# Mutating a nanobody against an RCK domain

The target was the RCK C-terminal domain of the putative transport protein CGSHiGG_02670 from Haemophilus influenzae.

Target sequence: VDAPTVAYSGEIRSERVVVTNEKVLGKKIRALGIHQKYGVVISRLNRAGIELVPTGNTTLQFGDVLHMVGRSDVLNQAISVIGN

Starting nanobody, numbered sequentially: QVQLQESGGGLVQAGGSLRLSCTTSGRTYNIALMSWFRQAPGEEREFVGAIILRKGKTYYADSVKGRFTISRDNAKNTFYLQMNSLKTEDTAVYYCAALDSSSTGDEYDFIYYWGQGTQVTVSS

In silico complex, binder last:
């Protein structure tokens, strides 16, 4: 391959976000609607230094660090639901 | 890297008060959140409270709300946990933790750094 491929804004990316939005504390991941609205998946959760594999029934706590995967053009919107 | 050292732990009677300190050093300007956690023997590490540094806003676990207060002294690079109305259930090793937002140069990489912990024992 002689030339690099320029990625589209919709390419799949991953980001970490810290849970700091009071409105989502204690809510189940499923109840946030971010998968339904943005197609974003929470693949891992770090809670107090311990890596967990979250499910839709996992409740969010302040200071959780989420590993989120989704399209780059909507990922920031999904992140803003969780924290800032 | 950021380094953290807790102090101020000890033995106290139920109903008493104790103030813990967390002194930070090293590269601290990218710290987003300073937190206190605690861990009793055989239990998972439990969130106690945090302060969002940019905003100065604090959050507390329900089990300590109204009894514990986080504050800071920027001149001393020190964060405090004031613990009042202590209960035997508060007995634990208390950890100061810093959530660094850019410790490796990655823009969205959040990494926790931990102190060594300080023992708080509340006797009846």
């Amino acid at each position: 391959v002689d030339a690099p491929t320029v990625a589209y804004s919709g390419e799949i990316r991953s980001e970490r976000v810290v849970v700091t939005n009071e409105k989502v504390l204690g809510k189940k991941i499923r109840a946030l609607g971010i998968h339904q609205k943005y197609g974003v998946v929470i693949s891992r959760l770090n809670r107090a230094g311990i890596e967990l594999v979250p499910t839709g029934n996992t409740t969010l706590q302040f200071g959780d660090v989420l590993h989120m995967v989704g399209r780059s053009d909507v990922l920031n919107q999904a992140i803003s639901v969780i924290g800032n | 890297q950021v380094q953290l050292q807790e102090s101020g732990g000890g033995l106290v009677q139920a109903g008493g008060s104790l103030r813990l300190s967390c002194t930070t050093s090293g590269r601290t300007y990218n710290i987003a959140l300073m937190s206190w956690f605690r861990q009793a023997p055989g239990e998972e590490r439990e969130f106690v409270g945090a302060i969002i540094l940019r905003k100065g806003k604090t959050y507390y676990a329900d089990s300590v709300k109204g009894r514990f207060t986080i504050s800071r002294d920027n001149a001393k690079n020190t964060f405090y946990l004031q613990m009042n109305s202590l209960k035997t259930e508060d007995t634990a090793v208390y950890y100061c933790a810093a959530l660094d937002s850019s410790s490796t140069g990655d823009e969205y990489d959040f990494i926790y750094y931990w102190g060594q912990g300080t023992q708080v024992t509340v006797s009846s």

All structures and outcomes below were predicted by computation, and none was measured in the laboratory.

## Tyr108Pro and Phe110Tyr

Both mutations lay in the nanobody's CDR3, where Tyr108 grazed target Arg16 and Phe110 rested on the target's strand residues Arg16, Val18 and Val65. Predicted binding was essentially unchanged, so the starting design remained the parent sequence. The Pro108 backbone hydrogen-bonded to Arg16, while Tyr110 kept phenylalanine's partners, suggesting that either ring suited this surface.

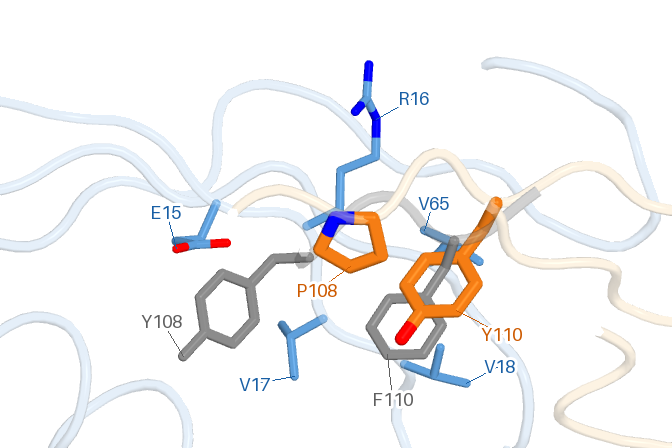
Phe110Tyr and Tyr108Pro, with old side chains gray, new ones orange, and target residues, including Arg16, Val18 and Val65, blue. Throughout, dashed lines are the polar contacts of just the one model drawn; the text counts only contacts that most of the models share.

## Arg54Ser and Phe110Tyr

This candidate paired the same ring substitution with serine in place of CDR2 Arg54, which lightly touched target Asn84. It scored level with the parent sequence and was set aside. Ser54 made no lasting contact, and Tyr110 packed as before. Nanobody Tyr108 gained hydrogen bonds to target Ser14 and Arg16, while nanobody Tyr59 left target Glu22, changes that may have offset each other.

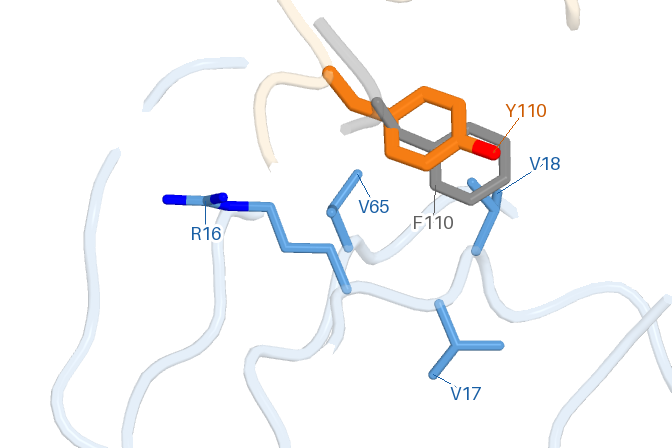
Phe110Tyr beside target Arg16, Val18 and Val65.

## Tyr29Ser, Glu107Ile and Phe110Tyr

Here Phe110Tyr accompanied mutations of CDR1 Tyr29 and CDR3 Glu107, neither in steady contact with the target. Predicted binding stayed about the same, and the parent sequence was retained. The candidate could not be placed reliably on the target, leaving its contacts unknown.

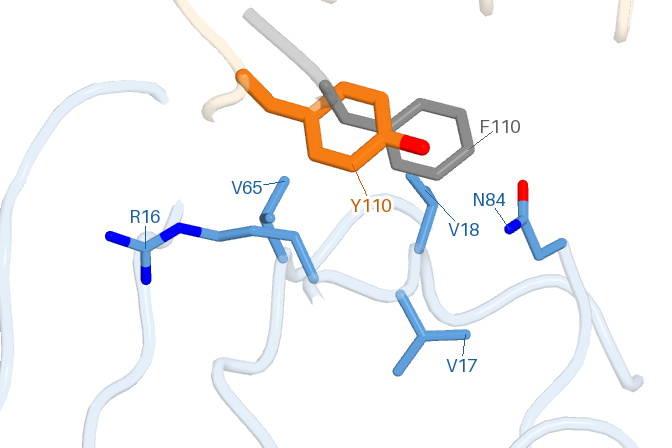
Phe110Tyr with target Arg16, Val18, Val65 and Asn84.

## Met34Leu, Phe110Tyr and Ile111Lys

CDR1 Met34 and CDR3 Ile111, both without stable target contacts, were mutated alongside Phe110. The candidate roughly matched the parent sequence and was not kept. Tyr110 covered target Val18 and Val65 but no longer Arg16. Elsewhere, nanobody Lys55, Asp106 and Glu107 formed polar interactions with target Asn84, Arg13 and Ser14, respectively. Such interactions compete with water, which may explain the lack of a net gain.

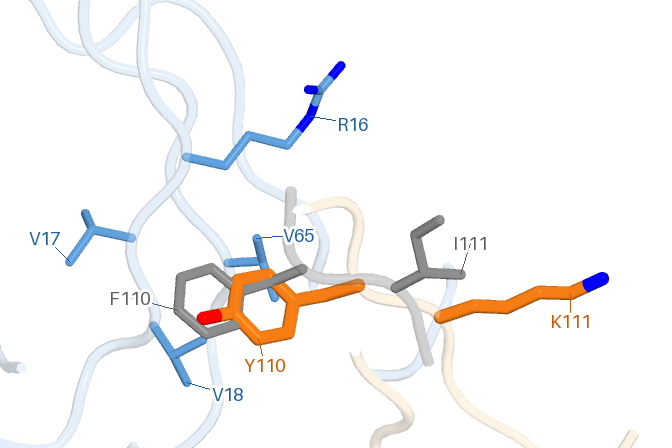
Phe110Tyr and Ile111Lys with target Arg16, Val18 and Val65.

## Ile52Ser, Leu99Ile and Tyr108Glu

CDR2 Ile52 lay against the target's loop residues Thr20 and Phe62. In CDR3, Leu99 covered target Val18 and Val65, and Tyr108 skimmed Arg16. Mutating all three reduced predicted binding, and the candidate was discarded. No dependable pose emerged. Small, polar serine may have lost the hydrophobic packing on Phe62, although the altered branching at 99 or the new charge at 108 could also have contributed.

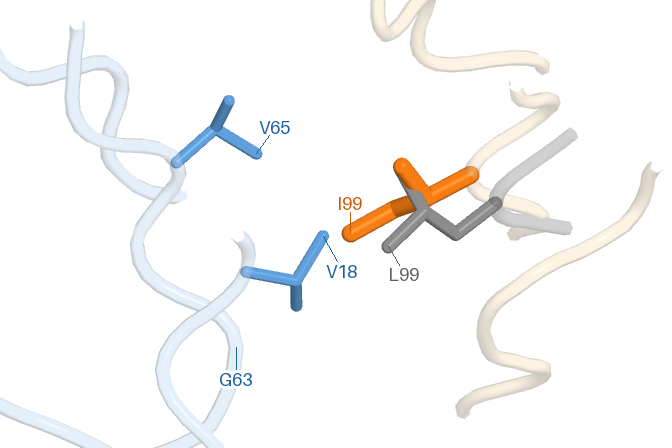
Leu99Ile with target Val18, Gly63 and Val65.

## Tyr108Asp and Tyr112Ser

Two CDR3 tyrosines were replaced: Tyr108, at the edge of target Arg16, and Tyr112, which hydrogen-bonded to the backbone of target Gly63. The candidate scored below the parent sequence and was dropped. Its placement was uncertain. Serine was probably too short to preserve the Gly63 bond, but its effect could not be separated from that of aspartate.

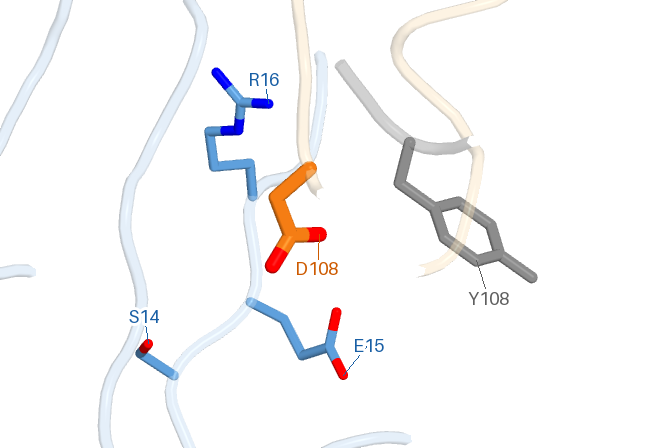
Tyr108Asp near target Ser14, Glu15 and Arg16, with the old binder laid onto the new pose.

## Asp100Leu

CDR3 Asp100 had no consistent partner on the target. Replacing it with leucine left predicted binding unchanged, and the parent sequence stood. Leu100 likewise found no partner. Farther along the loop, the Tyr108 backbone hydrogen-bonded to target Glu15, and nanobody Glu107 formed a salt bridge with target Arg13 but also approached the like-charged Glu15, perhaps cancelling the benefit.

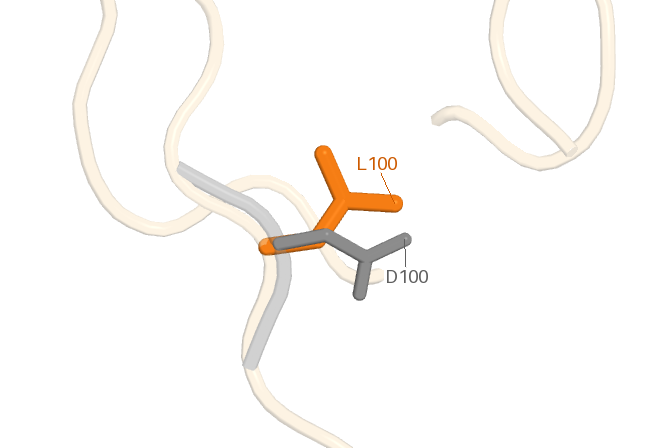
Asp100Leu, with no target residue close enough to draw.

## Ala50Val, Ile52Trp and Arg54His

Within CDR2, Ala50 contacted target Phe62, Ile52 contacted Thr20 and Phe62, and Arg54 brushed Asn84. Predicted binding was reduced by the combined mutations, which were rejected. Without a trustworthy pose the cause remained uncertain, but enlarging two side chains against the same phenylalanine may have crowded it.

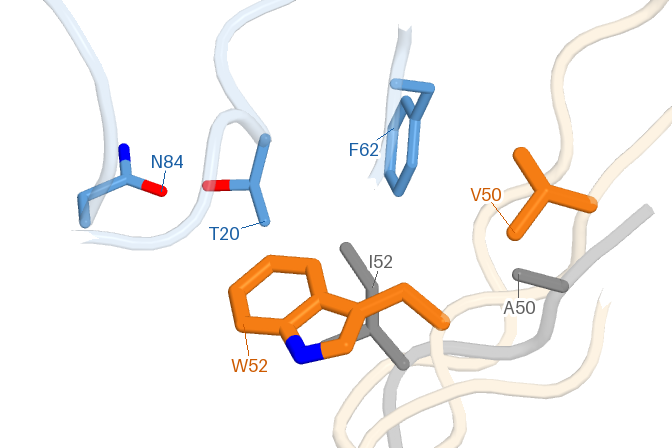
Ile52Trp and Ala50Val with target Thr20, Phe62 and Asn84.

## Asp109Lys and Ile111Trp

CDR3 Asp109 formed a salt bridge with target Arg16, whereas Ile111 had no steady contact. With both mutated, the candidate scored below the parent sequence and went no further. Its binding geometry was unresolved. Lysine would turn attraction to Arg16 into repulsion, a plausible cause, though the bulky tryptophan could have shared responsibility.

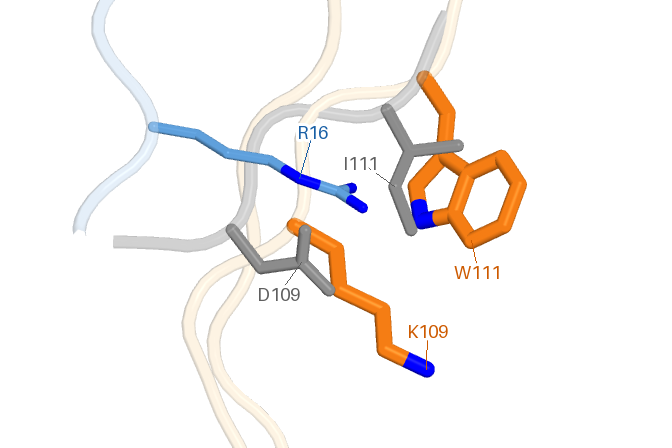
Asp109Lys and Ile111Trp with target Arg16.

## Lys55Leu and Tyr108Pro

CDR2 Lys55 and CDR3 Tyr108 made only glancing contact with target Asn84 and Arg16, respectively. Their replacement made no appreciable difference to predicted binding and was not adopted. Leu55 had no stable contact, Pro108 just reached target Glu15 and Arg16, and nanobody Tyr59 lost its packing on target Glu22. Neither replaced side chain appeared essential.

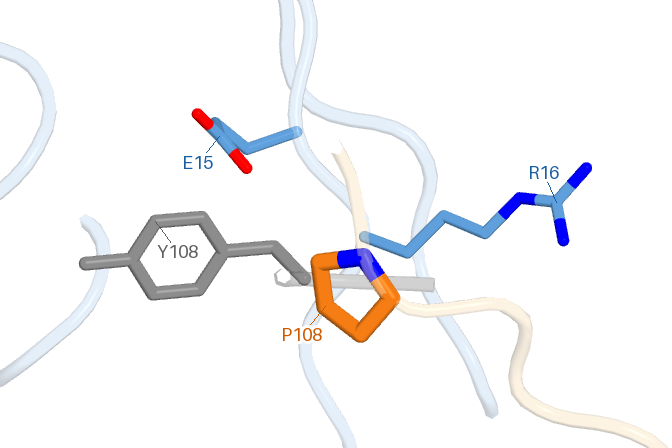
Tyr108Pro beside target Glu15 and Arg16.

## Met34Leu and Tyr108Ile

This candidate altered CDR1 Met34, which had no steady target contact, and CDR3 Tyr108, which grazed target Arg16. Predicted binding improved, and the candidate became the parent sequence. Leu34 still lacked a partner and Ile108 still only grazed Arg16, so the contacts did not explain the gain. Met34Leu had appeared in a neutral combination earlier, but neither mutation was tested alone.

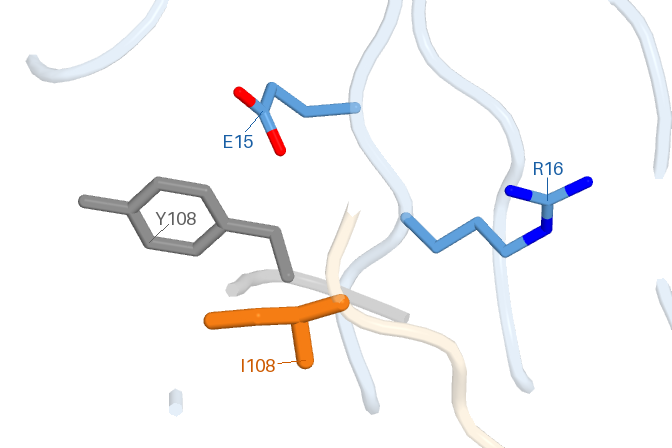
Tyr108Ile beside target Glu15 and Arg16.

## Leu53Val and Glu107Ile

Neither CDR2 Leu53 nor CDR3 Glu107 engaged the target consistently. The double mutant scored slightly above the parent sequence and replaced it. Val53 made no lasting contact, while Ile107 lightly touched target Arg16. Removing a negative charge that could approach target Glu15 might have helped, although an earlier combination containing Glu107Ile had brought no gain.

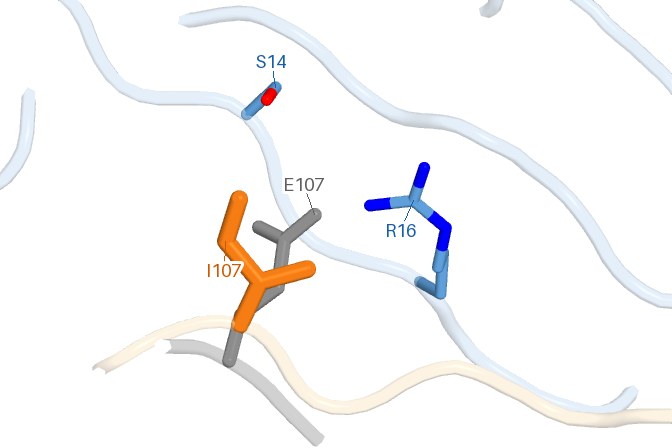
Glu107Ile with target Ser14 and Arg16.

## Ile52Leu and Asp109Gln

These mutations affected CDR2 Ile52, seated on target Thr20 and Phe62, and CDR3 Asp109, paired with target Arg16. Predicted binding was reduced, so both original residues stayed. No reliable pose was obtained. Neutral glutamine cannot form a salt bridge, and leucine branches differently from isoleucine, so either change could have been costly.

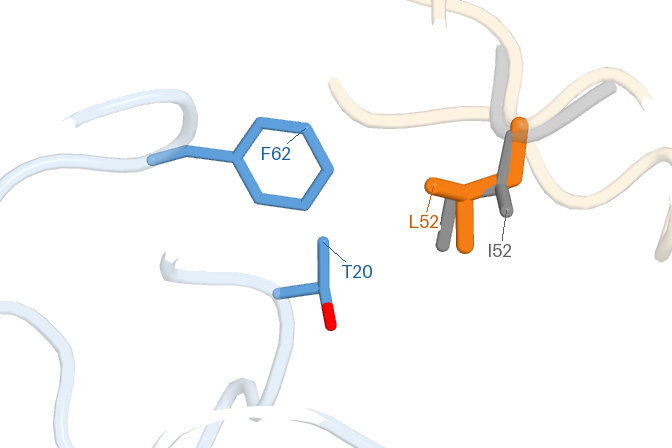
Ile52Leu with target Thr20 and Phe62.

## Lys57Arg, Thr104Val and Asp106Gly

In the parent sequence, CDR2 Lys57 formed a salt bridge with Glu22 on a target helix, while CDR3 Thr104 and Asp106 had no stable contacts. The candidate improved predicted binding, and all three mutations were carried forward. None of the new residues contacted the target steadily. The salt bridge thus seemed dispensable, but the contacts offered no reason for the improvement.

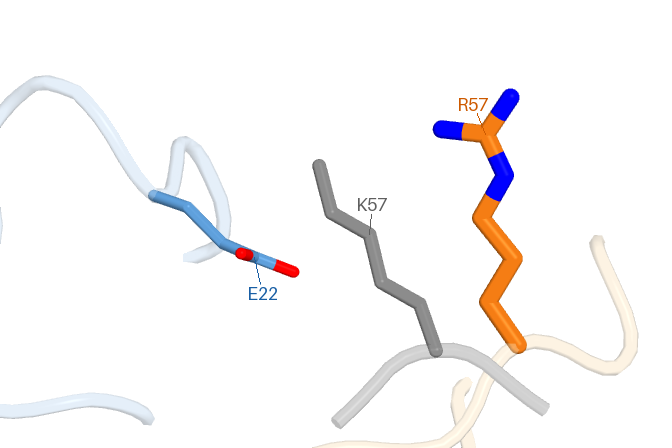
Lys57Arg with target Glu22.

## Tyr29Ser, Lys55Leu and Ile111Lys

One residue was mutated in each CDR, none of them then in steady contact with the target. The candidate scored slightly above the parent sequence and took its place. Leu55 brushed target Asn84, Ser29 and Lys111 had no partners, and nanobody Leu33 gained packing against target Val18. That hydrophobic contact may have helped, but it could not be traced to one mutation.

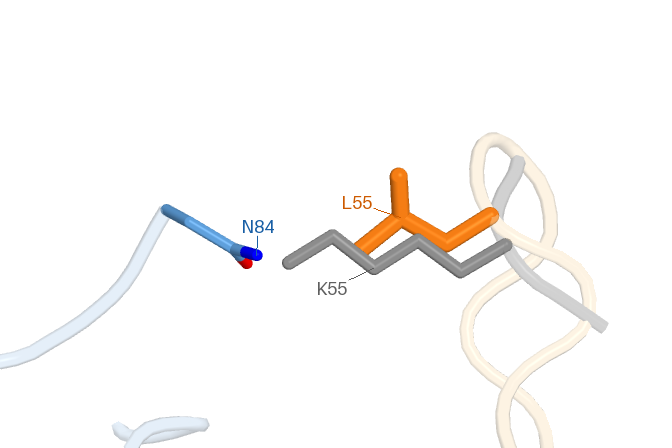
Lys55Leu with target Asn84.

## Ala32Val, Asp100Leu and Ile108Pro

CDR1 Ala32 and CDR3 Asp100 lacked lasting contacts, and CDR3 Ile108 skimmed target Arg16. Predicted binding was about the same after mutation, so the parent sequence was kept. Val32 and Leu100 found no partners, Pro108 lightly touched target Glu15 and Arg16, and nanobody Leu33 lost contact with target Val18. This suggested that neither that contact nor isoleucine at 108 was indispensable.

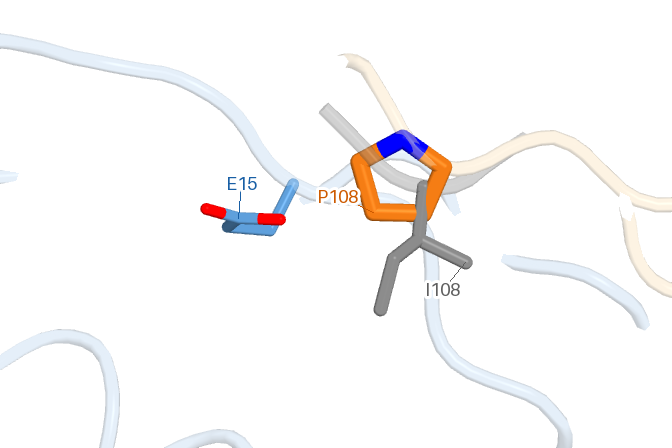
Ile108Pro with target Glu15.

## Ser102Ile

CDR3 Ser102, which made no steady target contact, was changed to isoleucine. Predicted binding improved, and the mutation was retained. The gain belonged to this mutation alone, yet Ile102 had no stable contact to explain it. A β-branched side chain might have restricted the loop to a more suitable shape.

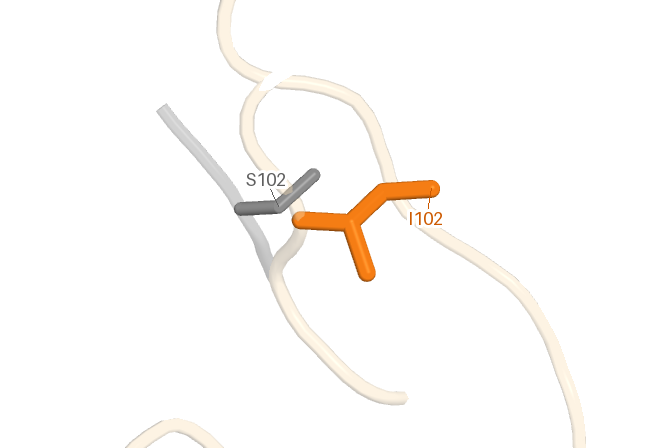
Ser102Ile, with no target residue near enough to draw.

## The resulting design and what the predictions favor

The best design overall was: QVQLQESGGGLVQAGGSLRLSCTTSGRTSNIALLSWFRQAPGEEREFVGAIIVRLGRTYYADSVKGRFTISRDNAKNTFYLQMNSLKTEDTAVYYCAALDSISVGGIIDFKYYWGQGTQVTVSS

It carried Tyr29Ser, Met34Leu, Leu53Val, Lys55Leu, Lys57Arg, Ser102Ile, Thr104Val, Asp106Gly, Glu107Ile, Tyr108Ile and Ile111Lys. It scored far above the starting nanobody, although its interface was predicted with only moderate confidence.

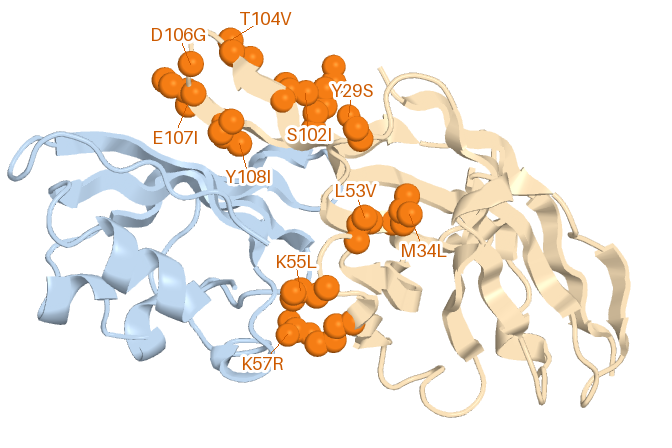
The final complex, with the target pale blue, the binder pale orange, and side chains that differ from the start as orange spheres.

The predictions favored a binder that surrounded target Phe62 with hydrophobic and aromatic side chains: Leu33, Phe47, a small Ala50, Ile52 and Tyr59. Nanobody Leu99 and an aromatic ring at 110 covered target Val18 and Val65, while nanobody Phe37, Tyr112 and Trp114 enclosed target Ala48. Polar contacts completed the final interface. Nanobody Asp109 supplied a negative charge for target Arg16, and nanobody Arg54, Arg57 and Tyr112 hydrogen-bonded to the target backbone at Asn84, Thr20 and Gly63, respectively.

Every candidate that altered nanobody Ile52, Asp109 or Tyr112 had reduced predicted binding, though always with other mutations present. The predictions therefore argued against shrinking or crowding the side chains around target Phe62, removing the acid opposite Arg16, or shortening the tyrosine that reached Gly63. They favored preserving this core while varying CDR positions with little direct contact, often toward aliphatic side chains, as at 102, 104, 107 and 108.